Q: The target is a histidine kinase from Ancrocorticia populi: MFASWDECLAHVKETFESDDSSSIHARLRLEAGPAMVWNGKSTADPEYTVVHIASPIAPADKTDLLHLAAASEDLPLGALRIMNETVHLHQALPFAGLEAERLDQAIRLAVTEAHALMREI

The starting antibody Fv, numbered sequentially along each chain, is: VH: QVQLVESGGGLVQPGGSLRLSCAASGLIFRYYDMNWVRQAPGKGLEWVSVIDLFGDTYYADSVKGRFTISRHNSKNTLYLEMNSLRPEDTAVYYCARLIFLPYFYLDVWGQGTTVTVSS VL: DIQLTQSPSSLSASVGDRVTITCQASQDIGDVLNWYQQKPGKAPKLLIYDATTLYTGVPSRFSASGSGTDFTFTISSLQPEDIATYYCQHLDNSDEYSITFGGGTKVEIK

Folding the sequences together gives this model.
């Protein structure tokens, strides 16, 4: 389990190829594609924090969103989310009790699923 | 083009309240983080608050507990409710869009609305 | 909280001069630093993000460098339309999500 976001961030940057330019998030380069990992807080309870994972798929305005939504129905985890007008595969994991192995698996899955969806378009 | 237009500024007495609005056009508002940034006369820029695309809110210490940021995504409108106003809150208030991922920056700004807190 | 110190607070230069502005962070912030231009009576405009990357449509006479705690913004050949105040800016979310601006540098033509 991670004691802090800084420890979590350091772990992610040590485990995956990353861009060292950021002190507040991880910009990751995996074989199948990029991912971003950052922290946030729960809207309902600000004492709850989450770890966000996102891997980009395509610009929202240049994509058949209905087709993408249908293709995503077979994916085990994550959701499509439009951020900055780009469709991402997005997960949010509770920070409390989060273990490194679970985080690493979620990152790899997000990238793999995003890559698979890119091929659908 | 993306445009942000602030309104609701005016003259108010210390201890008073005011509600600012920021109308957005040329974008799908719910996909973006939105900020308030203020500038006192003759002074630099000071960040006030952000509401992210998930609905989470964060505030500068100088306004925490007195100001409330909110958004109405279907109306493409950002709000700032300001209570217990002080002379130090006198400023031009800008709304600004934060681009989030893979980098973090404020790319579109409104023209500002002026708040004056004076007896 | 992270604090940003800009130097100088103001300067005057001639058209064609090289102008250099510095921004110092109170702790290591990596490359999470942006630069904005604010012309008199106008809203700020983004010029540079992620310490060194020129925003789309920004003239190539603007550049920036640095990482960690020490950052530099440069106008290679000052033009009359560059009269403005320039701000550095950092975003932090390590504890609480916050945005910090430097104090600004006012640039004038002499």
């Amino acid at each position: 389990m991670f004691a802090s976001w800084d420890e979590c961030l350091a772990h992610v940057k040590e485990t995956f190829e990353s861009d060292d330019s950021s002190s507040i998030h991880a910009r990751l380069r995996l074989e199948a594609g990029p991912a971003m990992v950052w922290n946030g807080k729960s809207t309902a309870d600000p004492e709850y924090t989450v770890v966000h994972i996102a891997s980009p798929i395509a610009p929202a305005d240049k994509t058949d969103l209905l087709h993408l939504a249908a293709a995503s129905e077979d994916l085990p985890l994550g959701a499509l989310r439009i951020m900055n007008e780009t469709v991402h595969l997005h997960q949010a994991l509770p920070f409390a009790g989060l273990e490194a192995e679970r985080l690493d698996q979620a990152i790899r899955l997000a990238v793999t699923e995003a890559h698979a969806l890119m091929r659908e378009i | 083009q993306v445009q942000l237009v602030e309104s609701g500024g005016g003259l108010v007495q210390p201890g008073g309240s005011l509600r600012l609005s920021c109308a957005a056009s040329g974008l799908i508002f719910r996909y973006y983080d939105m900020n308030w940034v203020r500038q006192a006369p003759g002074k630099g820029l000071e960040w006030v608050s952000v509401i992210d695309l998930f609905g989470d809110t964060y505030y500068a210490d100088s306004v925490k507990g007195r100001f409330t940021i909110s958004r109405h995504n279907s109306k493409n409108t950002l709000y700032l409710e300001m209570n217990s106003l002080r002379p130090e809150d006198t400023a031009v208030y800008y709304c600004a869009r934060l681009i989030f991922l893979p980098y973090f920056y404020l790319d579109v700004w409104g023209q500002g609305t002026t708040v004056t807190v004076s007896s | 909280d992270i604090q940003l110190t800009q130097s100088p607070s103001s300067l005057s230069a001639s058209v064609g001069d090289r102008v250099t502005i510095t921004c110092q962070a109170s702790q290591d912030i990596g490359d999470v630093l942006n630069w904005y231009q604010q012309k008199p009576g106008k809203a700020p405009k983004l010029l540079i993000y992620d310490a060194t990357t020129l925003y789309t449509g920004v003239p190539s006479r603007f550049s920036a460098s640095g990482s960690g705690t020490d950052f530099t913004f440069t106008i290679s050949s000052l033009q009359p339309e560059d009269i403005a105040t320039y701000y550095c800016q950092h975003l932090d979310n390590s504890d609480e999500y916050s945005i910090t601006f430097g104090g600004g540098t006012k640039v004038e033509i002499k």

A: All structures here are computed, so every effect on binding is a prediction, not a measurement.

Q: What happens with threonine in place of VH Ile28 and isoleucine in place of VH Thr57?

A: Predicted affinity rises, and this variant becomes the baseline. Position 28, in CDR-H1, only grazes target Glu85 with either side chain, while Ile57 in CDR-H2 gains a faint touch on target Thr43. Elsewhere, VL Ser94 adds a backbone hydrogen bond to target Asn39 and VL Asp95 a salt bridge to target Lys41, though VH Tyr58 stops packing on that lysine and VH Arg30 nears the like-charged target Arg81. The benefit may be indirect, and neither swap can be credited alone.

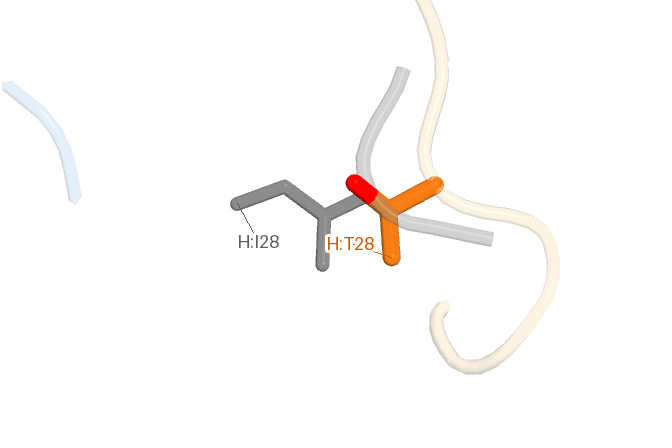
Threonine in place of VH Ile28, old side chain gray and new orange; target residues, blue in these close-ups, are too distant to appear. The close-ups each come from a single predicted structure, whose polar contacts are dashed; the text follows the consensus of the predictions, so the two can differ.

Q: What about lysine in place of both VH Leu53 and VL Asn93?

A: Predicted binding is far weaker, and no reliable pose emerges. In the baseline, Leu53 in CDR-H2 rests against target Met83, and Asn93 in CDR-L3 makes a backbone hydrogen bond with target Asn39. A charge beside the methionine could be costly, but either lysine might be responsible.

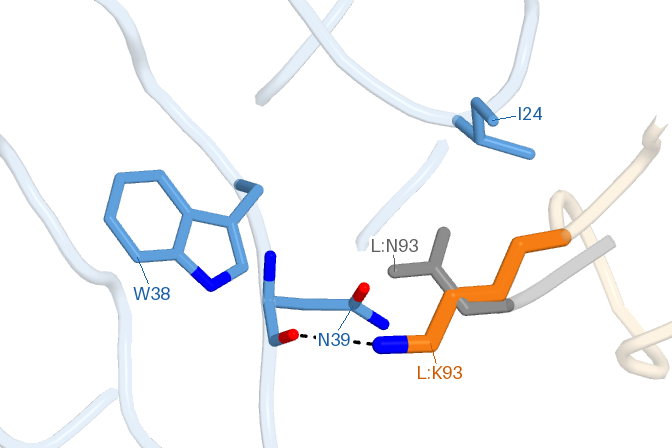
Lysine in place of VL Asn93, with target Ile24, Trp38 and Asn39.

Q: And aspartate in place of VL Val32?

A: Predicted affinity is essentially unchanged. This CDR-L1 valine lies against target Ser22 and Ile24. Aspartate keeps the Ser22 contact, gives up Ile24 and hydrogen-bonds to Ser22 and Ser23. The serine-rich loop seems to accept polar bonds as a fair exchange for nonpolar packing. Valine stays.

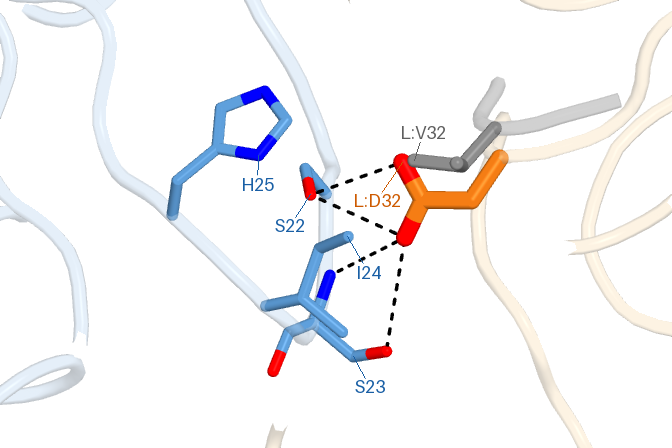
Aspartate in place of VL Val32, with target Ser22, Ser23, Ile24 and His25.

Q: How does leucine in place of VH Asp56 fare?

A: It makes no real difference to predicted binding. The CDR-H2 aspartate touches target Ser42 and hydrogen-bonds to the Thr43 backbone, whereas leucine packs against target Lys41 and Thr43. Lys41 also loses its bonds to VH Tyr58 and VL Asp95. The new packing may offset those losses, but the baseline keeps aspartate.

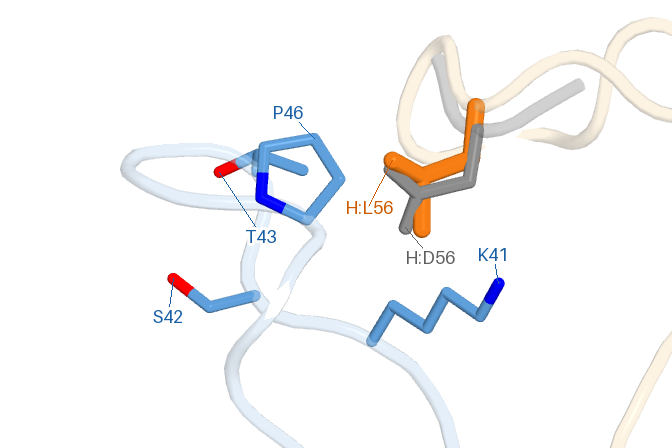
Leucine in place of VH Asp56, with target Lys41, Ser42 and Thr43.

Q: What comes of lysine in place of VH Tyr31 with asparagine in place of VL His90?

A: Predicted affinity falls sharply, leaving no trustworthy pose. Tyr31 in CDR-H1 normally lies on target Ile82 and bonds backbone to backbone with target Asn84, while His90 in CDR-L3 merely brushes target Ser23. Losing the aromatic ring is a plausible cause, though the histidine could matter for its own loop's shape.

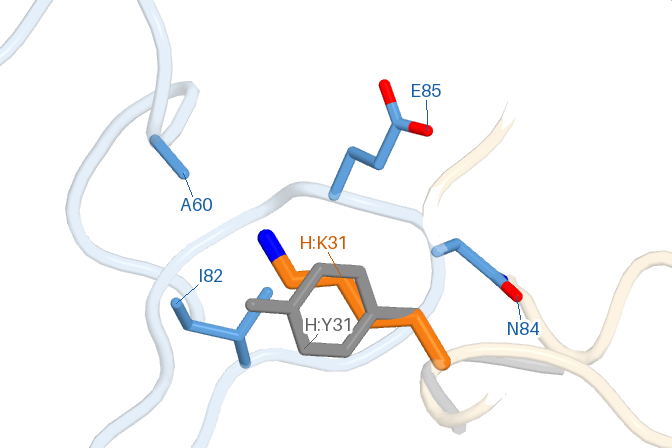
Lysine in place of VH Tyr31, overlaid on the baseline pose, with target Ile82, Asn84 and Glu85.

Q: Suppose there is phenylalanine in place of VH Tyr32 and glycine in place of VH Phe100?

A: Predicted binding is weaker. In CDR-H1, Phe32 still packs against target Asn84 and Glu85 but has no hydroxyl to hydrogen-bond to Glu85. In CDR-H3, glycine forfeits Phe100's contact with target Trp38 and its backbone bond to Asn84. Nearby VH Pro102 also loses its backbone bond to target His25, perhaps because glycine loosens the loop. Either swap could contribute.

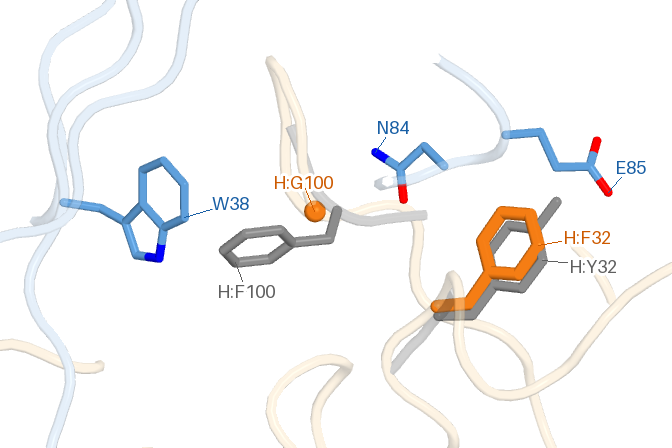
Phenylalanine in place of VH Tyr32 and glycine in place of VH Phe100, with target Trp38, Asn84 and Glu85.

Q: What does threonine in place of VH Phe54 do?

A: Predicted affinity falls a long way. This CDR-H2 ring sits against Trp38, His52, Arg81 and His90 on the target's strands. Threonine reaches only His52 and Arg81. With no other swap involved, the result suggests that this patch of flat side chains needs a broad aromatic partner.

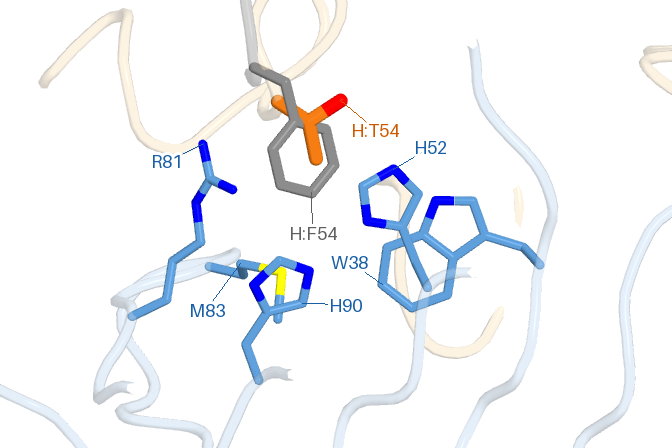
Threonine in place of VH Phe54, with target Trp38, His52, Arg81 and His90.

Q: And glutamate in place of VL Asp50?

A: Predicted binding holds steady. Either acid at this CDR-L2 position forms a salt bridge with target Arg27, and VL Asp31 adds another in the variant, to no evident benefit. The flexible arginine appears to accommodate both lengths. Aspartate is retained.

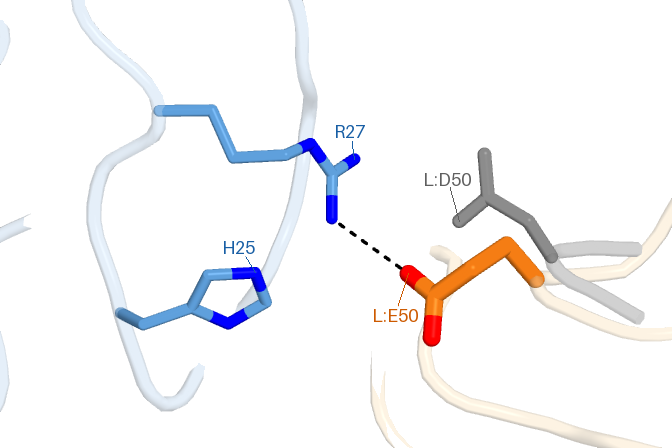
Glutamate in place of VL Asp50, with target His25 and Arg27.

Q: What about glycine in place of VH Phe54 and glutamine in place of VH Gly55?

A: Predicted binding is much weaker, and the pose becomes uncertain. The ring that met target Trp38, His52, Arg81 and His90 is gone, which could suffice, given the threonine result. Gly55 hardly reaches target Thr43, but replacing it might also strain the CDR-H2 turn.

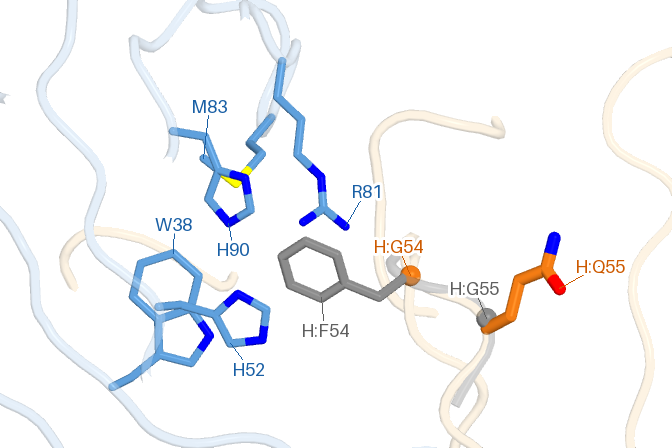
Glycine in place of VH Phe54 and glutamine in place of VH Gly55, with target Trp38, His52, Arg81 and His90.

Q: How about leucine in place of VL Gly30?

A: Predicted binding is stronger, and the swap joins the baseline. Glycine at this CDR-L1 position only skims target Ser21, while leucine packs along Ser21, Ser22 and Ser23. Even a polar loop offers surface to pack against, and leucine probably fills space that glycine leaves empty.

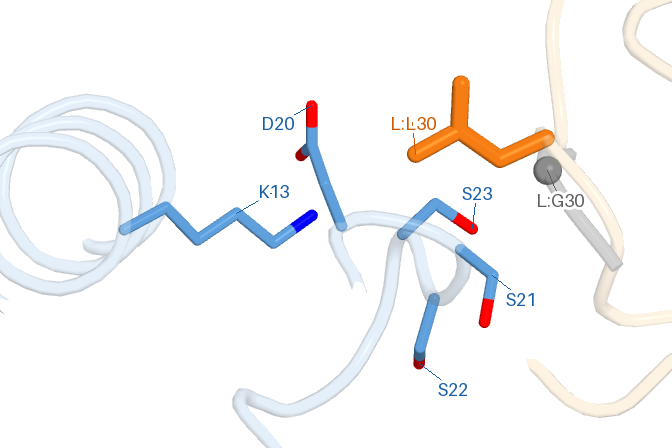
Leucine in place of VL Gly30, with target Ser21, Ser22 and Ser23.

Q: What follows from aspartate in place of VH Tyr103?

A: Predicted affinity stays about level. The CDR-H3 tyrosine lies against target Arg27, and aspartate forms a salt bridge with it instead, while VH Phe100 picks up contact with target Ile24. Arginine can pair with a ring or an acid, and here the two seem comparable. Tyrosine remains.

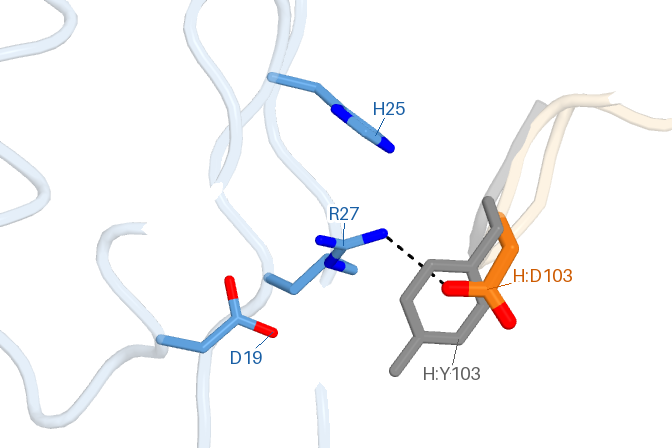
Aspartate in place of VH Tyr103, with target Asp19, His25 and Arg27.

Q: And valine in place of VH Leu101 with isoleucine in place of VL Leu91?

A: Predicted affinity falls. Leu101 in CDR-H3 nestles among target Met36, Trp38 and Met83. The shorter valine keeps the backbone bond to target Asn84 but packs only on Met36. Ile91 in CDR-L3 meets target Ile24 more fully than leucine does. The lost hydrophobic reach is the likelier cause, though it is not isolated.

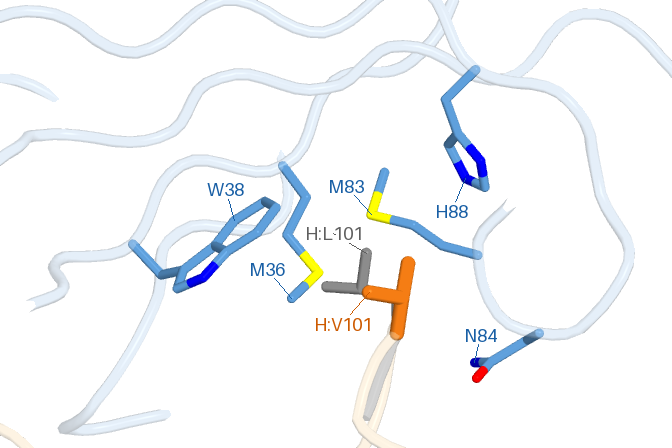
Valine in place of VH Leu101, with target Met36, Trp38, Met83 and Asn84.

Q: What happens with glutamine in place of VH Tyr58?

A: Predicted binding is much the same. The CDR-H2 tyrosine hydrogen-bonds to the backbone of target Lys41, while glutamine makes no lasting contact. That bond seems dispensable, though new packing of VH Tyr31 on target Glu85 may compensate. The baseline is unchanged.

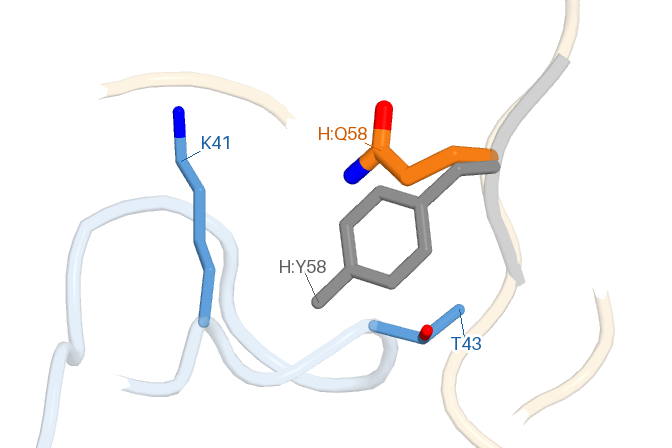
Glutamine in place of VH Tyr58, with target Lys41 and Thr43.

Q: What about tryptophan in place of VH Asp56 and glutamine in place of VH Leu101?

A: The pair weakens predicted binding. Tryptophan packs on target Lys41, Ser42 and Tyr48 but loses aspartate's hydrogen bonds to Thr43. Glutamine keeps Met36 and the Asn84 backbone bond, and gains a hydrogen bond to target His88, yet leaves Trp38 and Met83. Since position 56 tolerates leucine, suspicion leans toward a polar amide in the hydrophobic patch, but the bulky tryptophan is not cleared.

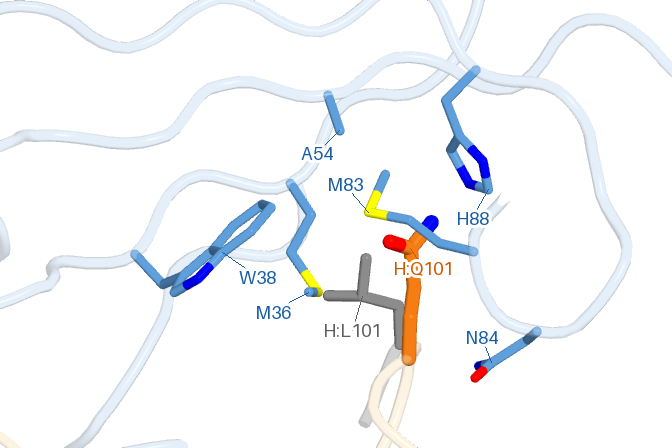
Glutamine in place of VH Leu101, with target Met36, Trp38, Met83 and His88.

Q: And isoleucine in place of VH Tyr32?

A: Predicted affinity falls. Tyrosine covers target Asn84 and Glu85 and hydrogen-bonds to the glutamate, whereas isoleucine scarcely reaches Asn84. New contacts between VL Asn93 and target Ile24 do not make up the difference. This loop seems to favor tyrosine's reach and hydroxyl, consistent with the earlier variant containing phenylalanine.

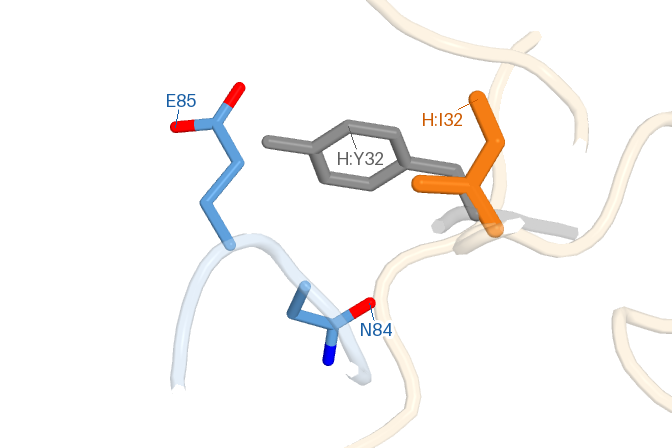
Isoleucine in place of VH Tyr32, with target Asn84 and Glu85.

Q: How does valine in place of VH Leu101 fare with aspartate in place of VL Asn93?

A: Predicted binding is far weaker, with no dependable pose. Valine presumably again falls short of target Trp38 and Met83. The drop exceeds that of the other Val101 variant, hinting that a charge at position 93, by target Asn39, adds harm. The Lys93 variant fits that idea, but neither tests the position alone.

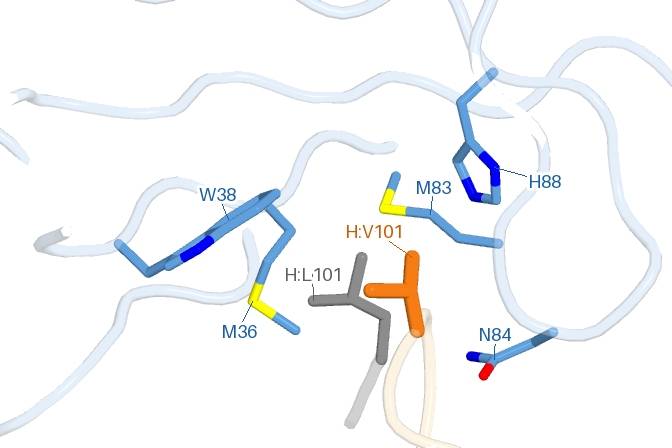
Valine in place of VH Leu101, with target Met36, Trp38 and Met83.

Q: And threonine in place of VH Phe54 with arginine in place of VL Asp31?

A: Predicted affinity falls steeply. Threonine again misses target Trp38 and His90. Arg31 in CDR-L1 preserves the packing and backbone bond with target Ser21, but VL Ile29 loses its backbone bond to target Ser23, and VL Asp50 its salt bridge to target Arg27. Threonine alone already causes a large fall, so arginine's share is unclear.

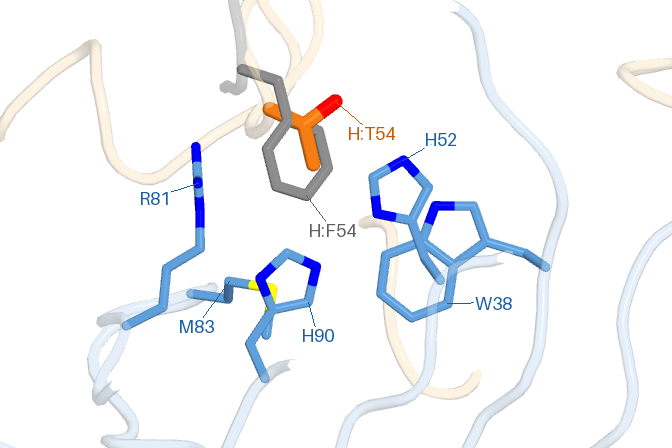
Threonine in place of VH Phe54, with target Trp38, His52, Arg81 and His90.

Q: Which design comes out best overall?

A: The baseline carrying VH Thr28, VH Ile57 and VL Leu30. Its predicted binding is stronger than the starting design's, and its modeled interface is moderately confident.

Its sequence is: VH: QVQLVESGGGLVQPGGSLRLSCAASGLTFRYYDMNWVRQAPGKGLEWVSVIDLFGDIYYADSVKGRFTISRHNSKNTLYLEMNSLRPEDTAVYYCARLIFLPYFYLDVWGQGTTVTVSS VL: DIQLTQSPSSLSASVGDRVTITCQASQDILDVLNWYQQKPGKAPKLLIYDATTLYTGVPSRFSASGSGTDFTFTISSLQPEDIATYYCQHLDNSDEYSITFGGGTKVEIK

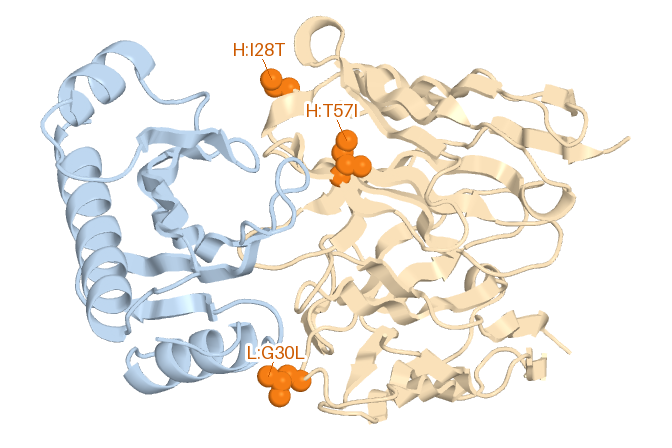
The final complex, target pale blue and binder pale orange, with side chains that differ from the start as orange spheres.

Q: What does this target want from a binder?

A: The predictions favor an aromatic ring at VH 54 against target Trp38, His52, Arg81 and His90, tyrosine at VH 32 for target Asn84 and Glu85, and leucine at VL 30 along the target's serine loop. Paired swaps suggest, less firmly, keeping leucine at VH 101 for target Met36, Trp38 and Met83, along with VH Tyr31, Leu53 and Phe100. VH Thr28 and Ile57 are favored as a pair.

There is latitude at VH 56, VH 58 and VL 32, and target Arg27 accepts either acid at VL 50 and tyrosine or aspartate at VH 103. The predictions argue against shrinking VH 54 or VH 32 and, more tentatively, against shorter or polar residues at VH 101 and charges at VH 53 or VL 93.